User: The target is a RidA family protein from Actinomycetes, and the binder is a 74-residue minibinder.

Target sequence: MTITHINASAGATLTPAVVVGDLVYTAGQVGIDPTTGATPDDFAAEVELALEALESVLADAGSDLSSIVKASCFVTDISLVPVFNEVYRARIPEPRPARSTIEARLVPPYRFEIEVVARVRTATERRP

Starting binder: QMVKVAGKEISVEDYRRYSEAFRALAKADDEEGLLAAMRELKEEKGMSEEQEAKALAVARMLFRAVLRRLRRRQ

Here is the predicted structure of the unmutated complex.
Amino acid sequence: MTITHINASAGATLTPAVVVGDLVYTAGQVGIDPTTGATPDDFAAEVELALEALESVLADAGSDLSSIVKASCFVTDISLVPVFNEVYRARIPEPRPARSTIEARLVPPYRFEIEVVARVRTATERRP
Amino acid sequence: QMVKVAGKEISVEDYRRYSEAFRALAKADDEEGLLAAMRELKEEKGMSEEQEAKALAVARMLFRAVLRRLRRRQ
């Protein structure tokens, strides 16, 4: 079974994604505006940015949001879950993956973090 | 159920509809279309000019994020 490190860089603390066979394991993704490096005050926007970052990492590994099999989700306050759910449902297509969500202290200023296990798409699935 | 966007509560169905439209415009690099879609949202939901400005700032941020992702793959 092959292990591939996607976008690994020398000296980095983590690898954005690791492929084991046909499964992709991602690092945690957080909501950052890629232009400014800032996290928006609007929580829905923070979740959207985290999911956009997640989609980018998955694409680099030959996967996509529709290929997720398990999502592990972290919020700093459980009261944020309803908004997180609405953004998530708009972006993650049915049938949706297995999911766990917990309340945890995250590195400031982040209020949301997500990591996933996904399937690498077949050549046919990768092409529209 | 409702989602709060720039201080305005919007139905989940409307949030999805506008979110999908804004993402499609970002993929097409169509900023003029984004501005037009924001004006439609403002009129449909009765948003104030302040609410529109806040919503547009977020929409432009997401627009740039989508474009950066797509351009990296080129």

What is the site like?

Advisor: It is a largely acidic surface of helices and loops. The target's D33, E48, E52, E55 and E86 lie among its nonpolar P34, A45, L49 and V87. The binder meets it with strand 1 and helices 1 and 3. All structures and binding outcomes here are computed, not measured.

User: The starting binder is our working design. What does R68->A/R69->K do?

Advisor: In helix 3, R68 hydrogen-bonds to the backbone of target P34, and R69 forms salt bridges with target E52 and E55. The pair is predicted to diminish binding. The variant has no reliable pose, so the loss of those interactions is only a possible explanation.

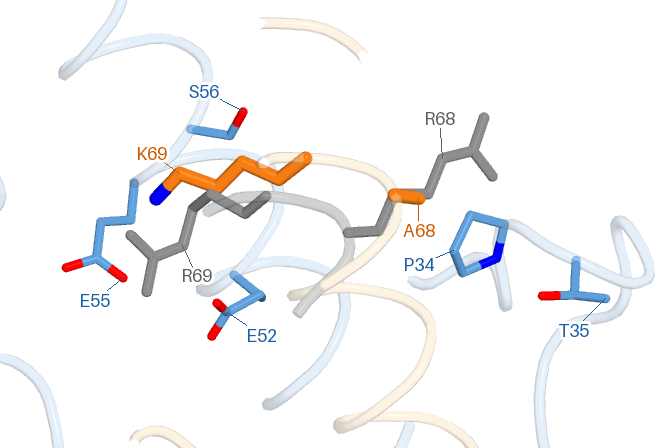
R68->A/R69->K near target P34, E52 and E55, with old side chains gray, new ones orange and target residues blue. Throughout, dashed lines are the polar contacts of just the one model drawn; the description keeps to bonds found in a majority of the models.

User: What about S19->T/A65->L?

Advisor: S19 in helix 1 grazes target E48, while A65 in helix 3 rests on target P34. Predicted binding diminishes. The new contacts are uncertain, but leucine may be too bulky where alanine fits.

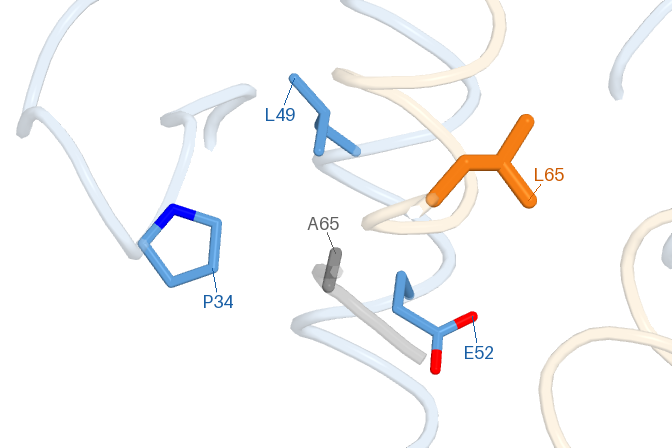
A65->L, overlaid on the earlier pose, near target P34, L49 and E52.

User: And R23->M/R69->K?

Advisor: R23 in helix 1 pairs with target E52, as R69 does, and lies against the target's positive R91. These mutations are expected to diminish binding, and the binder's placement is unclear. Losing a salt bridge may outweigh any relief from repulsion.

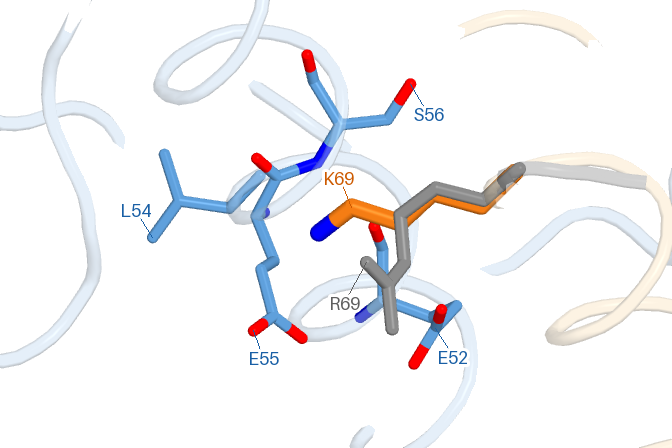
R69->K on the earlier pose, beside target E52, E55 and S56.

User: How does R64->K/R68->L/R69->E fare?

Advisor: R64 in helix 3 bonds with target D33 and T35, R68 with target P34, and R69 with target E52 and E55. The prediction is diminished binding. No dependable structure emerges, though a glutamate facing acidic residues would plausibly be repelled.

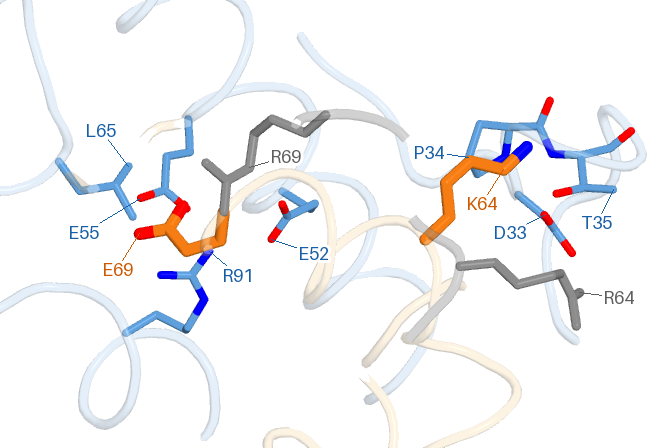
R64->K/R69->E on the earlier pose, with target D33, T35, E52 and E55.

User: What happens with A6->E/R72->Q/R73->H?

Advisor: A6 in a loop, R72 in helix 3 and R73 just beyond it brush target D42, S56 and D60, respectively. This trial is predicted to diminish binding. The geometry is unresolved, but each mutation makes the binder less positive, which may suit an acidic site poorly.

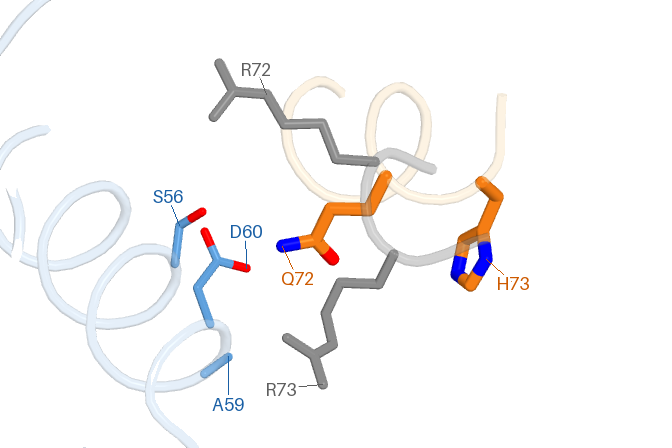
R72->Q/R73->H on the earlier pose, near target S56, A59 and D60.

User: And V3->I/V58->I?

Advisor: V3 in strand 1 touches target E86, and V58 in helix 3 touches target A45. Together the mutations are predicted to boost binding, so both enter the working design. I3 now meets target V83, and I58 reaches target D42 as well as A45. The extra carbon in each side chain may fill space at the interface.

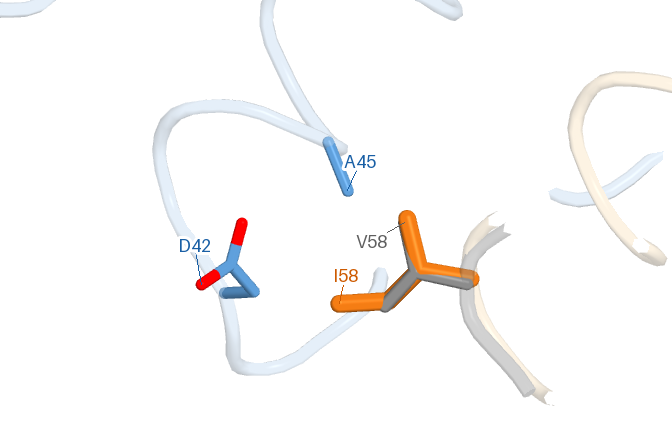
V58->I beside target D42 and A45.

User: What does I58->S/V66->N do?

Advisor: I58 sits against target D42 and A45, and V66, also in helix 3, against target E52. Computed binding diminishes sharply, with no trustworthy pose. Polar replacements probably sacrifice packing and cost more to remove from water.

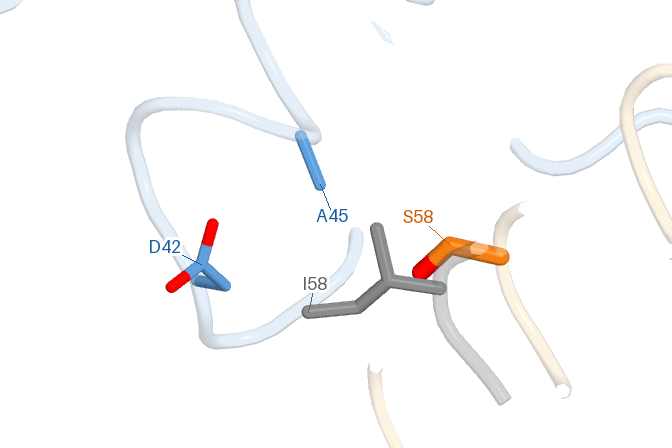
I58->S on the earlier pose, facing target D42 and A45.

User: How about K45->L/L62->I?

Advisor: The binder's K45 in helix 2 has no lasting target contact, while L62 in helix 3 lies on target E48 and L49. A boost in binding is predicted, and the working design takes both. I62 keeps the same partners, and L45 stays off the interface, so the contacts do not explain the gain.

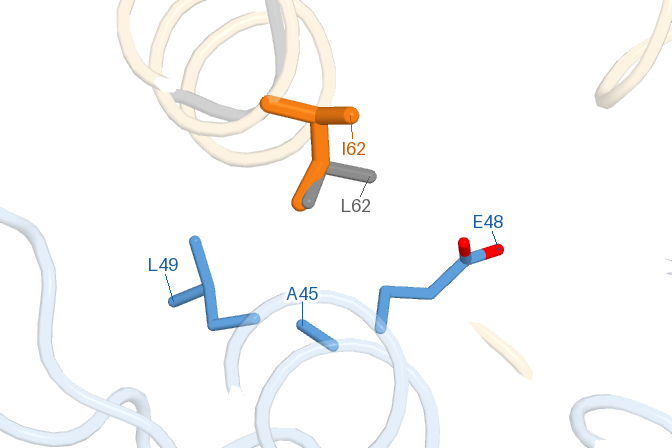
L62->I with target A45, E48 and L49.

User: And R68->M/R72->Y?

Advisor: R68 bonds to the backbone of target P34, and in this working design R72 bonds with target S56 and D60. The change is predicted to diminish binding. M68 still touches target P34 but loses the hydrogen bond, and Y72 finds no stable partner. The lost polar interactions may be responsible.

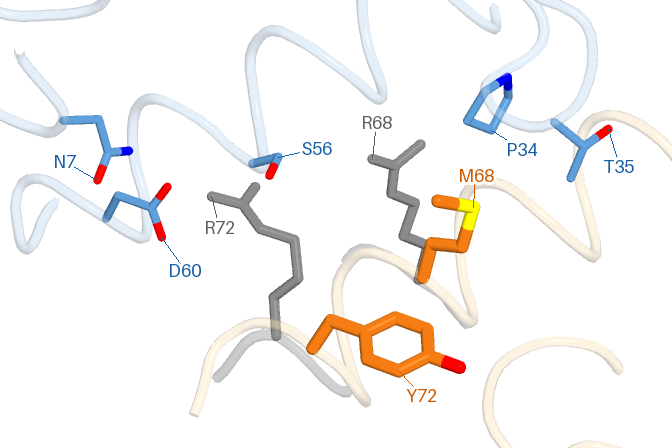
R68->M/R72->Y near target P34, T35, S56 and D60.

User: What comes of Y15->M/I62->V?

Advisor: Y15 in helix 1 hydrogen-bonds to target E48 and leans on target V87, while I62 contacts target E48 and L49. Binding is expected to diminish greatly. The pose is uncertain, but methionine lacks tyrosine's ring and hydroxyl, and valine is shorter than isoleucine, so either could loosen the fit.

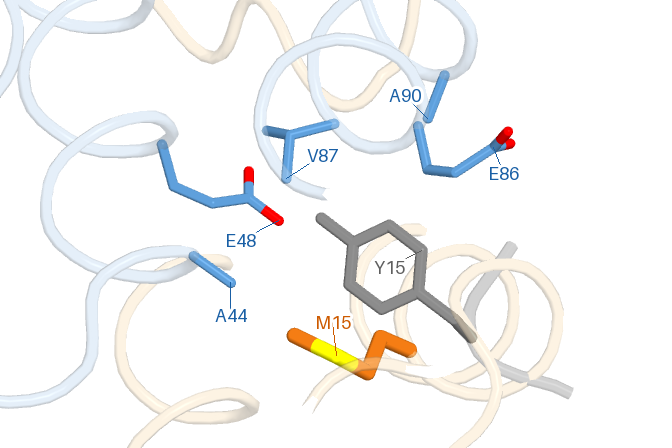
Y15->M on the earlier pose, among target E48, E86 and V87.

User: What about R23->M/A65->L?

Advisor: R23 now forms salt bridges with target E48 and E52, and A65 nestles against target P34 and E52. This combination strongly diminishes predicted binding and cannot be placed reliably. Lost charge pairing and crowding are both plausible causes. Each mutation also appears in an earlier unfavorable pair, but never alone.

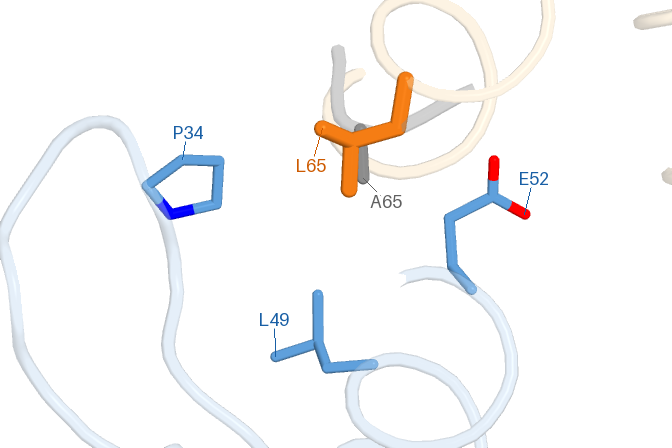
A65->L beside target P34, L49 and E52.

User: And Y15->G/S19->T/M61->F?

Advisor: Y15 engages target E48 and V87, S19 skims target E48, and M61 in helix 3 touches target D33, P40 and L49. The modelled result is greatly diminished binding, with no clear pose. Glycine removes the tyrosine side chain and may destabilize the helix, though the other mutations could contribute.

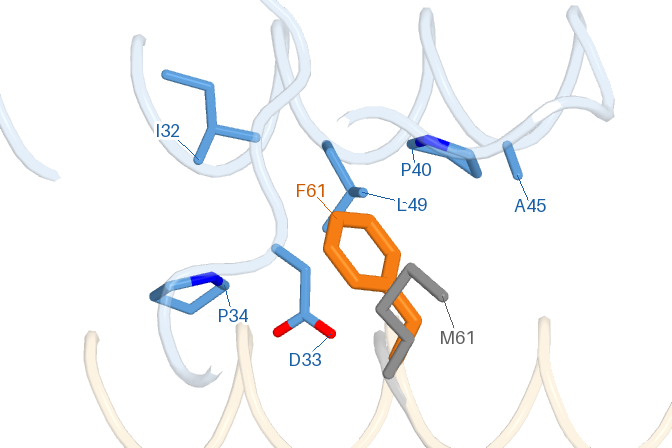
M61->F on the earlier pose, near target D33, P40 and L49.

User: How does V12->L/R69->L fare?

Advisor: V12 in helix 1 contacts target E86, and R69 pairs with target E52 and E55. The trial is predicted to diminish binding. L12 shifts to target A90, while L69 touches target E52 and S56 without salt bridges. Binder R16 also loses its bridge to target E86. Nonpolar contact seems a poor substitute for those charge pairs.

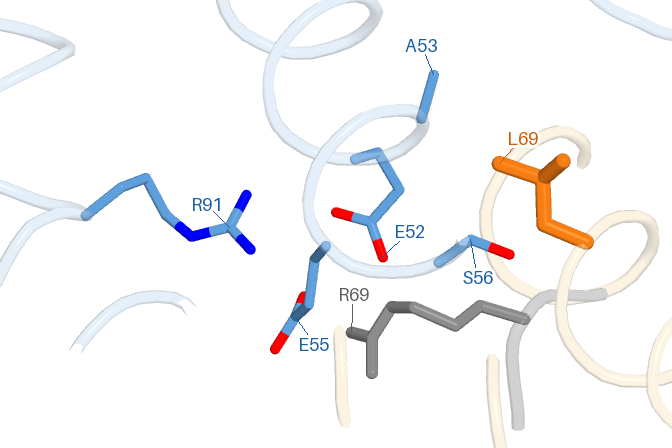
R69->L facing target E52, E55 and S56.

User: What does R23->Q/R64->L do?

Advisor: R23 pairs with target E48 and E52, and R64 bonds with target D33 and T35. Predicted binding diminishes steeply. The new contacts are unknown, but neither replacement can form a salt bridge, which is the likely cost.

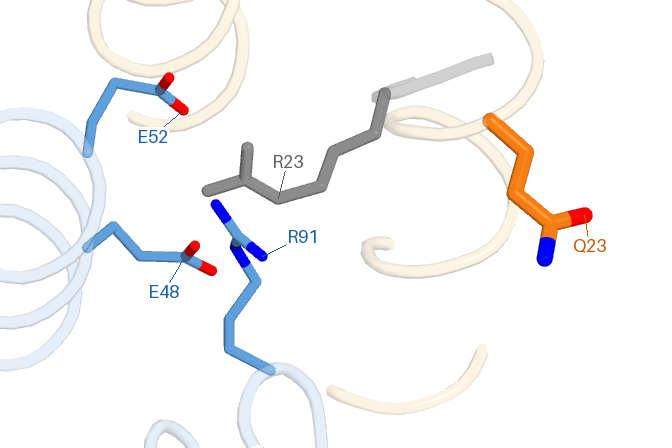
R23->Q on the earlier pose, with target E48, E52 and R91.

User: And V12->A/A21->K/M61->I?

Advisor: V12 touches target E86, A21 in helix 1 has no regular target partner, and M61 meets target D33, P40 and L49. These are predicted to boost binding, and all three join the working design. A12 retains its partner, K21 stays free, and I61 keeps target D33 and L49. Binder V5 gains contact with target A44, and Y15 with target E86. Binder R16 loses its bridge to target E86 but escapes the like charge of target R89. A subtly better overall fit may explain the gain.

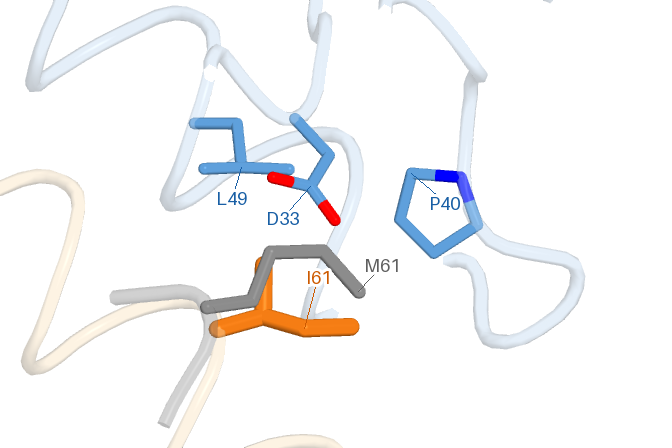
M61->I beside target D33, P40 and L49.

User: What happens with A6->R/R68->Q?

Advisor: A6 now makes a backbone hydrogen bond to target D42, and R68 bonds to the backbone of target P34. Computed binding gets a boost, so both carry into the working design. R6 keeps its backbone bond and adds salt bridges to target D42 and E48. Q68 touches target P34 without the hydrogen bond. Binder R23 gives up its bridge to target E48, and I58 and I62 lose some packing. The new bridges probably outweigh these losses, although neither mutation is tested alone.

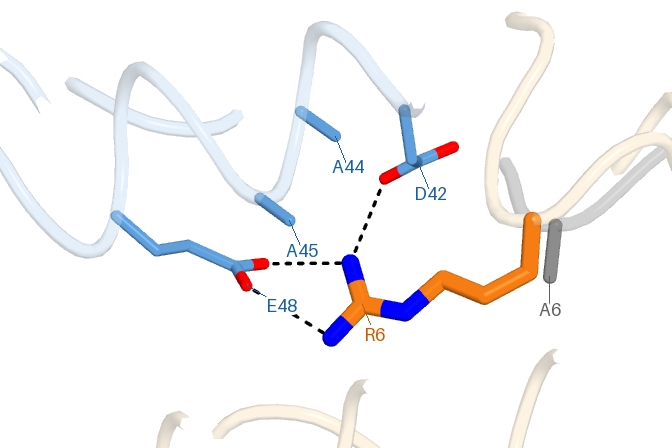
A6->R near target D42, A44, A45 and E48.

User: How about M38->A/R64->A?

Advisor: M38 in helix 2 has no persistent target contact, whereas R64 forms a salt bridge with target D33 and a hydrogen bond with target T35. The pair is predicted to diminish binding greatly. A64 only grazes that loop, and Q68 loses target P34, although Y15, I58 and I62 gain packing. The binder's hold on the loop appears to slip.

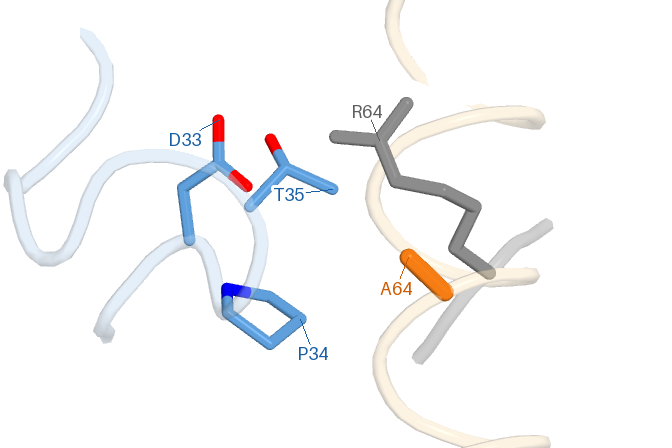
R64->A beside target D33, P34 and T35.

User: And M38->A/S48->T?

Advisor: Neither M38 nor the binder's loop residue S48 consistently touches the target. Binding is expected to diminish. The replacements also stay off the interface, and R69 gains packing against target E52, so contacts do not explain the decline. M38 may support the binder's fold. The larger drop in the previous trial suggests that R64->A carries a cost of its own.

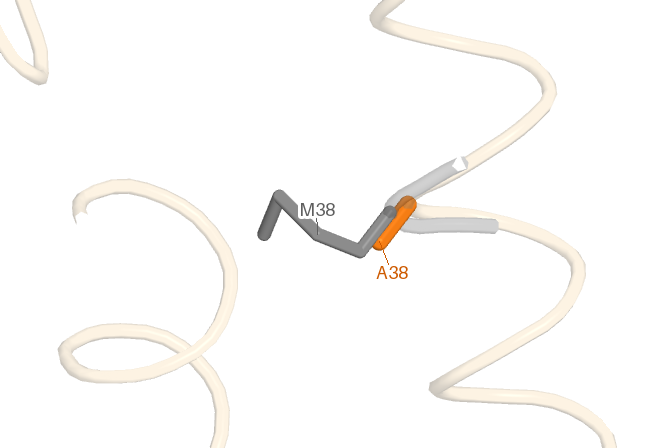
M38->A, with no target residue near enough to draw.

User: What does I3->V/R72->K do?

Advisor: I3 rests on target V83 and E86, while R72 now only brushes target S56. The prediction is greatly diminished binding. V3 loses target V83, and binder R6 loses its salt bridge to target D42. K72 bonds with target S56 and D60, apparently without compensating. This fits the earlier gain with I3, though neither trial isolates that position.

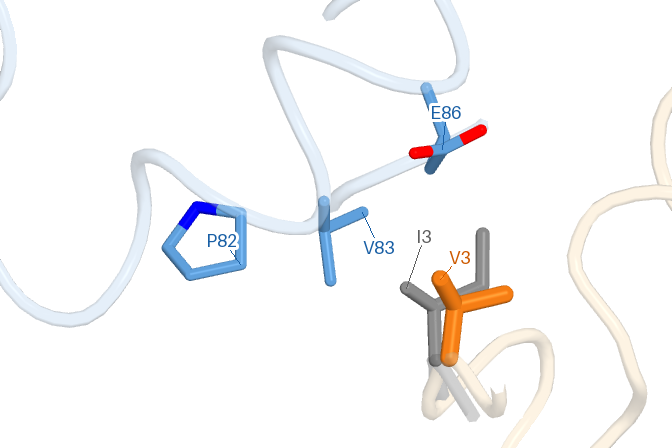
I3->V near target P82, V83 and E86.

User: Which design comes out best overall?

Advisor: It is the working design carrying V3->I/A6->R/V12->A/A21->K/K45->L/V58->I/M61->I/L62->I/R68->Q. It is predicted to bind far better than the start, with a confidently modelled interface.

Final sequence: QMIKVRGKEISAEDYRRYSEKFRALAKADDEEGLLAAMRELKEELGMSEEQEAKALAIARIIFRAVLQRLRRRQ

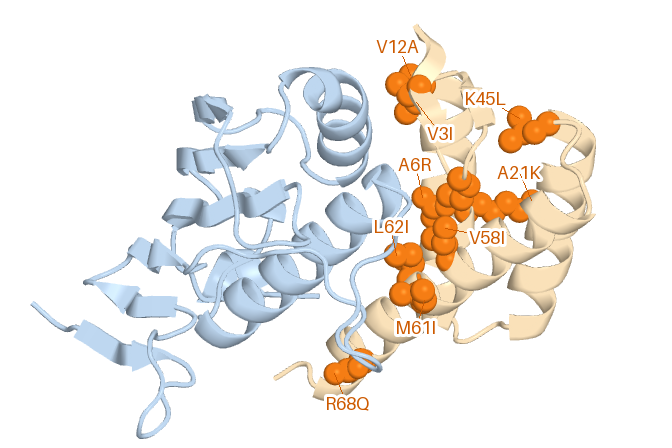
The final complex, with the target pale blue, the binder pale orange and side chains that differ from the start as orange spheres.

User: What does this target want from a binder?

Advisor: The predictions favor arginines facing the target's acids: binder R6 at target D42 and E48, R23 at target E52, R64 at target D33, and R69 at target E52 and E55. For packing, they favor isoleucine at binder positions 3, 58, 61 and 62, against target V83, D42, D33 and L49. Binder Y15 supplies a hydrogen bond to target E48 and a ring against target V87, while small A65 and nonpolar V66 fit against target P34 and E52.

They disfavor replacing R23, R64 or R69, putting glutamate opposite the acidic patches, removing Y15, enlarging A65, making positions 58 and 66 polar, or trimming M38 outside the interface. Because every trial combines mutations, these preferences are inferred from patterns across variants.